Interviewer: The target is ORF28, or possibly one domain of it: MTRLLTTKEVAQFLRKSPLWVRRQIRAGALRAVRVGRDYRVREEDLALFLGFNSDISVPIDQSGEAK

The starting design is a 94-residue minibinder: DELDEDTMATFAQILLFAAIRILKAIKSGKASKKDIKKLKNIHKLAENLEKMAKKKAKKAKKKDPKKAKKLEKIIKILKKVAKLIKKILKALMA

Here is the predicted structure of the unmutated complex.
Amino acid sequence: MTRLLTTKEVAQFLRKSPLWVRRQIRAGALRAVRVGRDYRVREEDLALFLGFNSDISVPIDQSGEAK
Amino acid sequence: DELDEDTMATFAQILLFAAIRILKAIKSGKASKKDIKKLKNIHKLAENLEKMAKKKAKKAKKKDPKKAKKLEKIIKILKKVAKLIKKILKALMA
């Protein structure tokens, strides 16, 4: 139930960069816990992000290019 | 570095949980047009993960039947997510 996900795993799932994921964490949009120098994301917090704060319209400079 | 099947199962459950949360919000009268965008995003992520799982399951079919079976369970979950989202979108657009 409370599996911790790495920023790399979350980024691969969302088809974003790990940097983009870290930006969401620092902005407070994606809740995470700090483990050493990295973040871990709880399953329930990612689910909340997707259902509550999941605006995937990201800055153009990553993967969110829209036409 | 592809996601392993255990991690894919976790993400499939996350997608299902997110879709159910949006359904509950709709039933309580709190849904908006922004929720349609979220549902479409969840559907797209589910489709991408299903494609990935199908590809891995095809590769594993002969060589690792346990892995293939686990991936098929993940595919079933993702089909449930897609079916749920279609039902919700149909209700919202009616």
């Amino acid at each position: 139930m409370t599996r911790l996900l790495t920023t790399k795993e979350v980024a691969q799932f969302l088809r974003k960069s790990p940097l983009w994921v870290r930006r969401q964490i620092r902005a407070g949009a994606l809740r995470a816990v700090r483990v050493g120098r990295d973040y871990r994301v709880r399953e329930e917090d990612l689910a909340l992000f997707l259902g509550f704060n999941s605006d995937i319209s990201v800055p153009i400079d990553q993967s969110g290019e829209a036409k | 570095d592809e996601l392993d099947e255990d991690t894919m199962a976790t993400f499939a459950q996350i997608l299902l949980f997110a879709a159910i949360r949006i359904l509950k919000a709709i039933k309580s009268g709190k849904a908006s047009k922004k929720d349609i965008k979220k549902l479409k995003n969840i559907h797209k992520l589910a489709e991408n993960l299903e494609k990935m799982a199908k590809k891995k399951a095809k590769k594993a079919k002969k060589k690792d039947p346990k892995k293939a079976k686990k991936l098929e369970k993940i595919i079933k979950i993702l089909k449930k997510v897609a079916k749920l989202i279609k039902k919700i979108l149909k209700a919202l657009m009616a």

Where do they meet?

Designer: The binder's first two helices lie against a largely nonpolar target surface that includes Phe13, Leu14, Leu46, Ala47 and Phe52, bordered by the charged Arg3, Glu9 and Glu43. All structures and binding changes here are computed, and none is confirmed by measurement.

Interviewer: In the first trial, how do asparagines in place of the binder's Leu3 and Ile14 affect binding?

Designer: Very negatively, the prediction says, with no reliable pose. Leu3 lies against the target's Gln12 and Phe13, and Ile14 against its Glu43, Leu46 and Ala47. Small polar amides probably replace that nonpolar packing poorly.

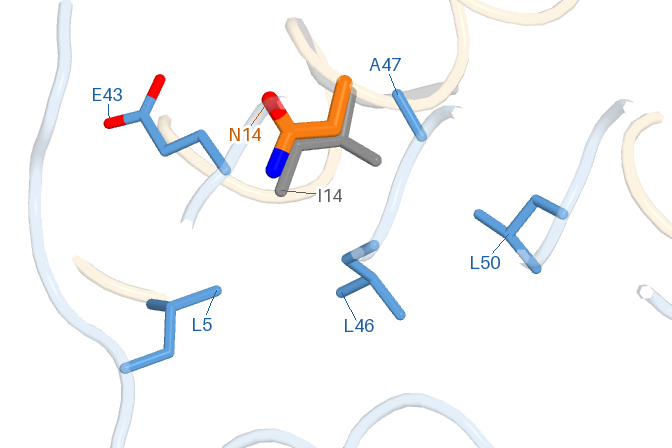
Asparagine in place of Ile14, overlaid on the parent pose near target Glu43, Leu46 and Ala47, with the old side chain gray, the new orange and target residues blue. In every panel, a dashed line is a polar contact in that particular model; the text follows the consensus of the predictions, so the two can differ.

Interviewer: True or false: isoleucine in place of Arg21 weakens binding.

Designer: False, predicted binding is stronger. Arginine touches only the target's Leu48, while isoleucine also reaches Ala47 and Phe52, and binder Ala18 gains contact with target Ala47. A branched hydrocarbon seems to suit this greasy patch. This becomes the parent sequence, the best so far and the base for further changes.

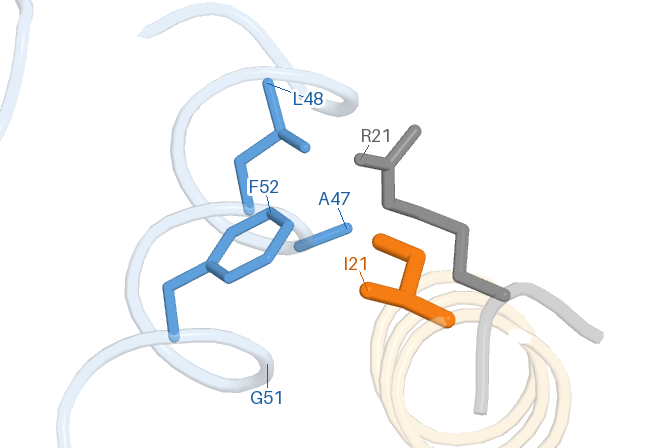
Isoleucine in place of Arg21, with target Ala47, Leu48 and Phe52.

Interviewer: Does aspartate in place of Phe11, with tyrosine in place of Asn48, lose or gain affinity?

Designer: It loses a great deal of predicted affinity, and its placement is uncertain. Phe11 nestles among the target's Leu5, Glu9, Phe13 and Leu46, where aspartate would bring negative charge beside nonpolar groups and a glutamate. Asn48's contact with target Arg15 may matter too.

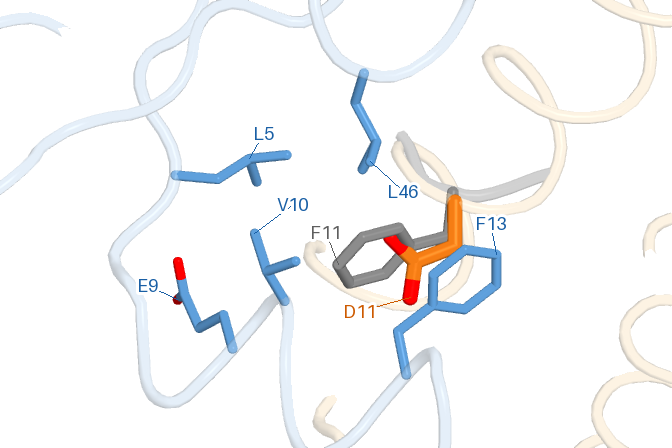
Aspartate in place of Phe11, overlaid on the parent pose near target Leu5, Glu9, Phe13 and Leu46.

Interviewer: Is binding better with asparagine in place of Ile21 and arginine in place of Leu45?

Designer: No, it is predicted to be far worse, without a dependable pose. Ile21 covers the target's Ala47, Leu48 and Phe52, and Leu45 its Phe13, Leu14 and Leu50. Both changes put polar groups on hydrophobic surfaces, so either could be responsible.

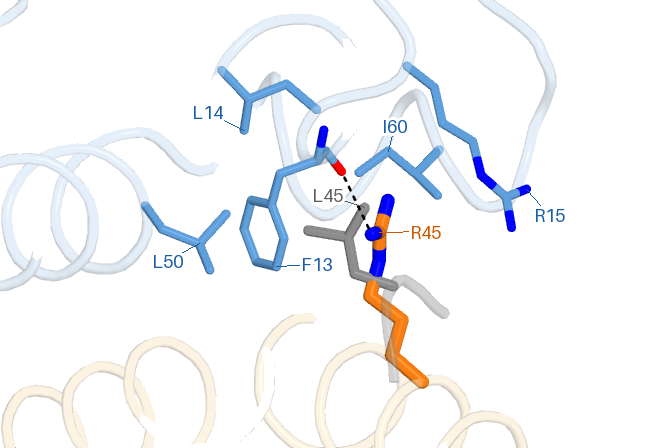
Arginine in place of Leu45, with target Phe13, Leu14 and Leu50.

Interviewer: Suppose phenylalanine goes in place of Ile22. Is that an upgrade?

Designer: No, a predicted downgrade. Both side chains rest on target Gly51. Binder Ala25, Lys30 and Ala31 gain contact with target Phe52, but Lys38 loses it, and binder Thr7 leaves target Glu9. That trade doesn't clearly explain the decline.

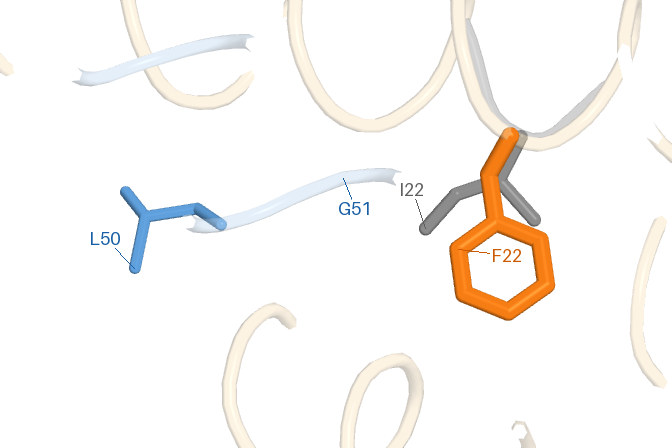
Phenylalanine in place of Ile22, with target Leu50 and Gly51.

Interviewer: What is the impact of lysine in place of Thr7 and methionine in place of Leu45?

Designer: Strongly negative, most likely. Lysine forms a salt bridge with target Glu9 but gives up threonine's hydrogen bond to target Arg3. Methionine keeps the target's Phe13 and Leu14 while exchanging Leu50 for Val58. A new salt bridge evidently doesn't guarantee a gain.

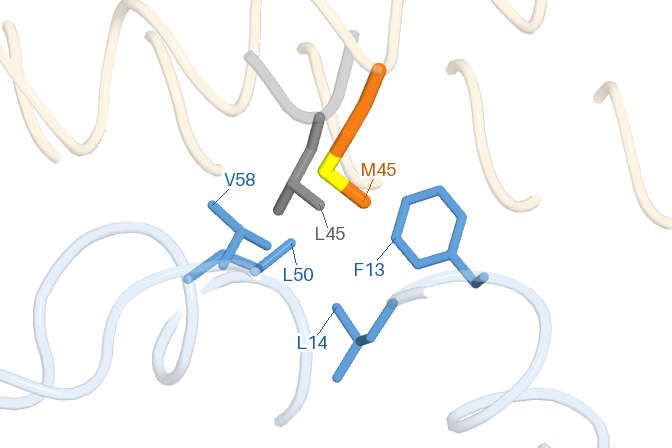
Methionine in place of Leu45, with target Phe13, Leu14, Leu50 and Val58.

Interviewer: True or false: tyrosine in place of Thr10, with glutamine in place of Asn48, weakens binding.

Designer: True, and by a lot in the prediction, which finds no trustworthy pose. Thr10 sits against target Glu43, and Asn48 against target Arg15. A rigid ring or a longer amide may fit badly, but the two effects can't be separated.

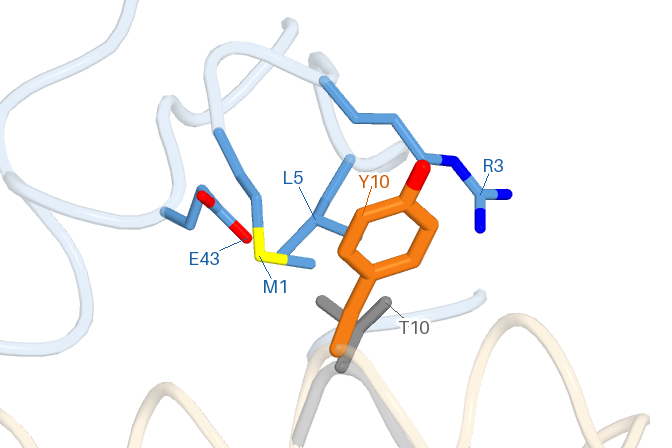
Tyrosine in place of Thr10, with target Arg3, Leu5 and Glu43.

Interviewer: With phenylalanine in place of Leu3 and arginine in place of Lys38, does affinity fall or rise?

Designer: Predicted affinity rises. In this parent, Leu3 touches only target Gln12, and the ring adds target Phe13. Arginine gives up lysine's contacts with the target's Gly51, Asn53 and Ser54, but stays on Phe52 and hydrogen-bonds to its backbone. Binder Thr7 leaves target Glu9. Either change could be helping, and both enter the parent sequence.

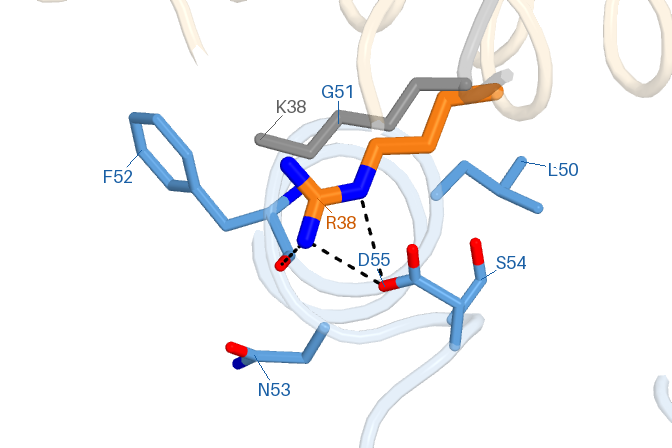
Arginine in place of Lys38, with target Gly51, Phe52, Asn53 and Ser54.

Interviewer: Is binding better with leucine in place of Phe11?

Designer: No, the modelled binding is worse. Leucine keeps target Phe13 but loses Leu5, Glu9 and Leu46, while binder Lys34 and Arg38 pick up target Ser54. Being hydrophobic seems insufficient here without the ring's reach.

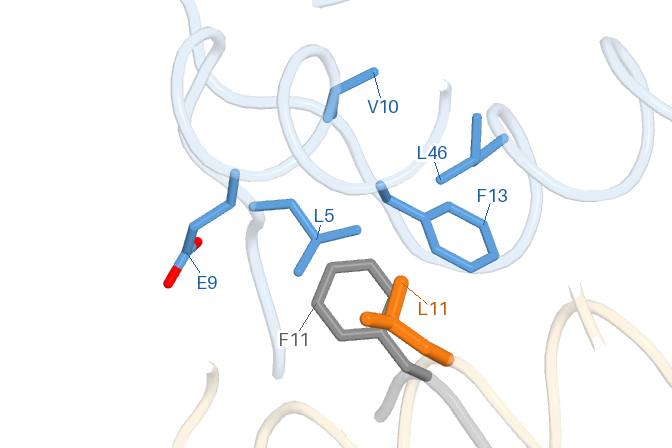
Leucine in place of Phe11, with target Leu5, Glu9, Phe13 and Leu46.

Interviewer: Would tryptophan in place of Phe3, with histidine in place of Leu49, be an upgrade?

Designer: No, a large predicted downgrade. Tryptophan keeps the target's Gln12 and Phe13 and adds a hydrogen bond to Gln12. Histidine, like leucine, only grazes target Phe13. These contacts don't account for the drop.

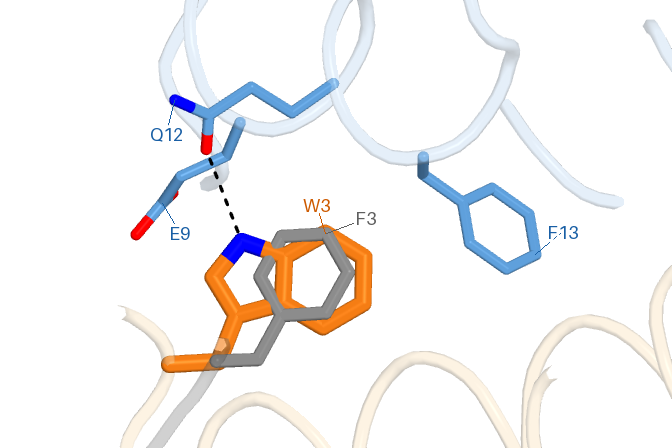
Tryptophan in place of Phe3, with the old binder overlaid on the new pose near target Gln12 and Phe13.

Interviewer: How would you describe the effect of glutamine in place of Phe3 and isoleucine in place of Phe11?

Designer: Sharply negative, most likely, and the pose becomes uncertain. Both rings touch target Phe13 in the parent sequence, so removing them together probably strips much of its cover.

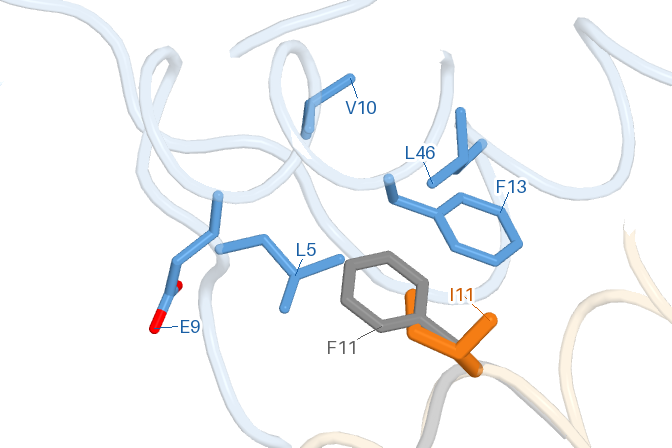
Isoleucine in place of Phe11, overlaid on the parent pose near target Leu5, Phe13 and Leu46.

Interviewer: True or false: glutamate in place of Asp6, with isoleucine in place of Phe11, weakens binding.

Designer: True, it is predicted to be much weaker, with no convincing pose. Asp6 merely brushes target Arg3, and glutamate keeps its charge. Losing Phe11's broad packing is the likelier cause, though isoleucine is not tried alone.

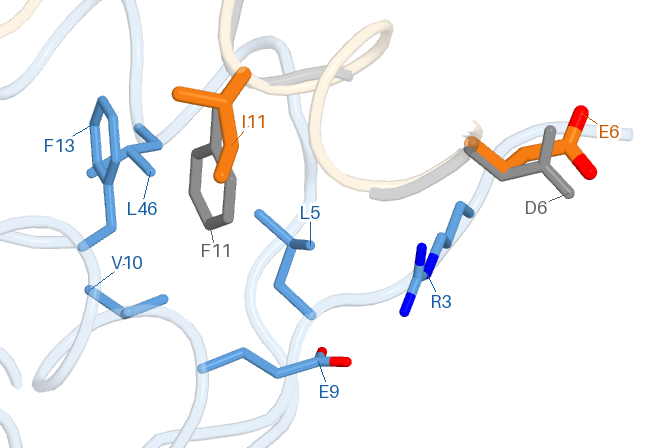
Isoleucine in place of Phe11 and glutamate in place of Asp6, overlaid on the parent pose near target Arg3, Phe13 and Leu46.

Interviewer: Does leucine in place of Arg38, with glutamine in place of Leu45, lose or gain affinity?

Designer: It loses heavily in the prediction, and no pose is secure. Leucine's side chain cannot make arginine's hydrogen bond to the backbone of target Phe52, and glutamine brings polarity to the target's Phe13 and Leu14. Either could hurt.

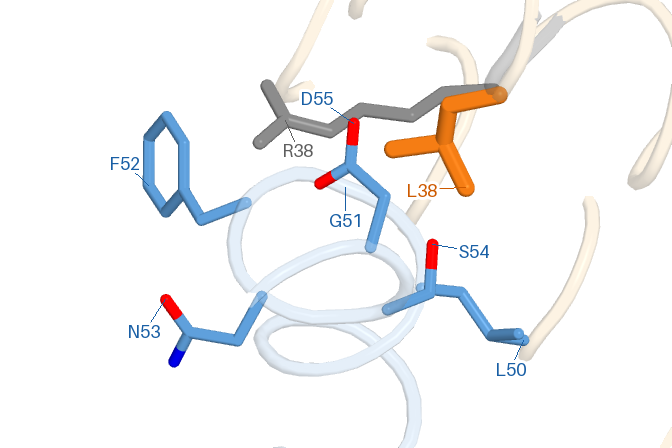
Leucine in place of Arg38, overlaid on the parent pose near target Gly51, Phe52 and Asn53.

Interviewer: Is binding better with methionine in place of Phe17 and aspartate in place of Met52?

Designer: Better, yes, as predicted binding goes. Phe17 hardly reaches target Ala47, whereas flexible methionine settles against both Ala47 and Glu44. Binder position 52 has no lasting target contact either way. Methionine offers the more visible explanation, but it isn't isolated. Both join the parent sequence.

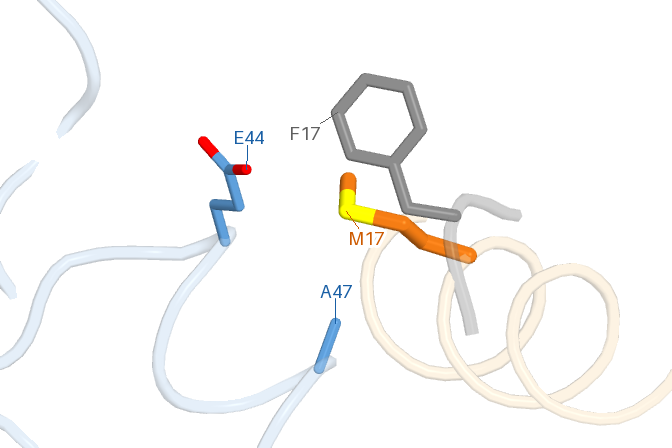
Methionine in place of Phe17, with target Glu44 and Ala47.

Interviewer: Suppose phenylalanine goes in place of Leu15 and proline in place of Ala25. An upgrade?

Designer: No, a steep computed downgrade, with the pose in doubt. Leu15 touches target Phe13, and Ala25 target Phe52. The larger ring may crowd its neighbor, and proline may disturb the binder's first helix.

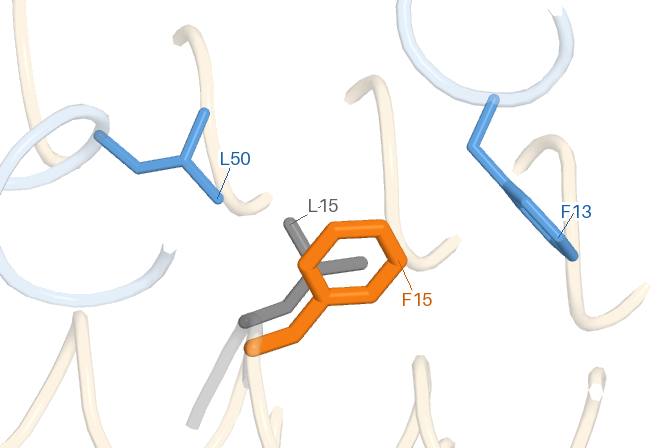
Phenylalanine in place of Leu15, with target Phe13 and Leu50.

Interviewer: What is the impact of arginine in place of Thr10 and phenylalanine in place of Ile22?

Designer: Positive, most likely, and both are kept. Threonine already touches target Glu43 and hydrogen-bonds to target Arg3. Arginine adds a salt bridge to Glu43 and bonds to Arg3's backbone, despite their like charges, while binder Thr7 loses its bond to Arg3. Phe22 stays on target Gly51, binder Ala31 and Asp35 gain target Phe52, and binder Arg38 shifts its backbone bond from target Phe52 to Phe49. Phe22 alone hurts an earlier parent, so Arg10 may drive the gain, but the background differs.

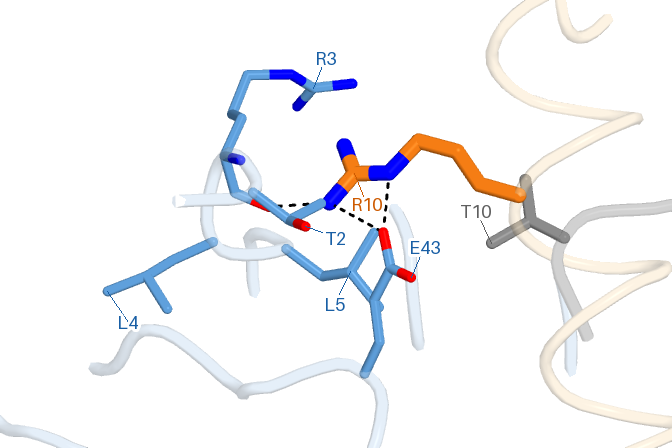
Arginine in place of Thr10, with target Arg3, Leu5 and Glu43.

Interviewer: Which design is best overall?

Designer: That one, which is predicted to bind far better than the start, with a confidently modelled interface. It carries Phe3, Arg10, Met17, Ile21, Phe22, Arg38 and Asp52: DEFDEDTMARFAQILLMAAIIFLKAIKSGKASKKDIKRLKNIHKLAENLEKDAKKKAKKAKKKDPKKAKKLEKIIKILKKVAKLIKKILKALMA

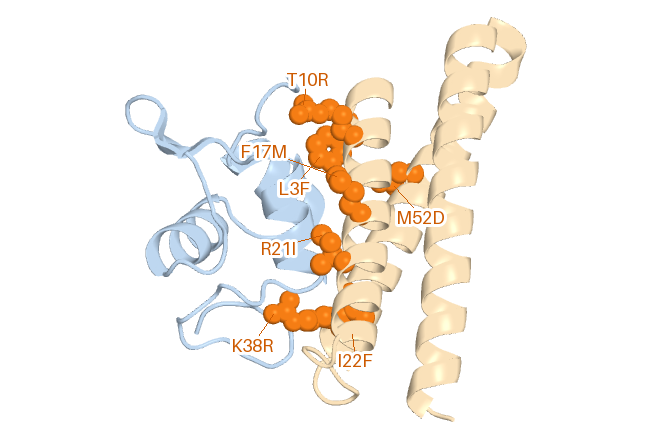
The final complex, with the target pale blue, the binder pale orange and side chains that differ from the start as orange spheres.

Interviewer: What does this target want from a binder?

Designer: The predictions favor nonpolar cover for two patches. Around the target's Phe13, that means the binder's Phe11, supported by Phe3, Leu15 and Leu45. Along the target's Leu46 to Phe52, it means the binder's Ile14, Met17 and Ile21. At the edges, they favor binder Arg10 pairing with target Glu43, and binder Arg38 bonding to the target's backbone. The clearest single-change evidence is for keeping the ring at binder position 11 and choosing isoleucine over arginine at 21. Paired changes also argue, less directly, against polar or charged residues on the nonpolar patches, proline in the first helix, and assuming that extra bulk or another polar bond will help.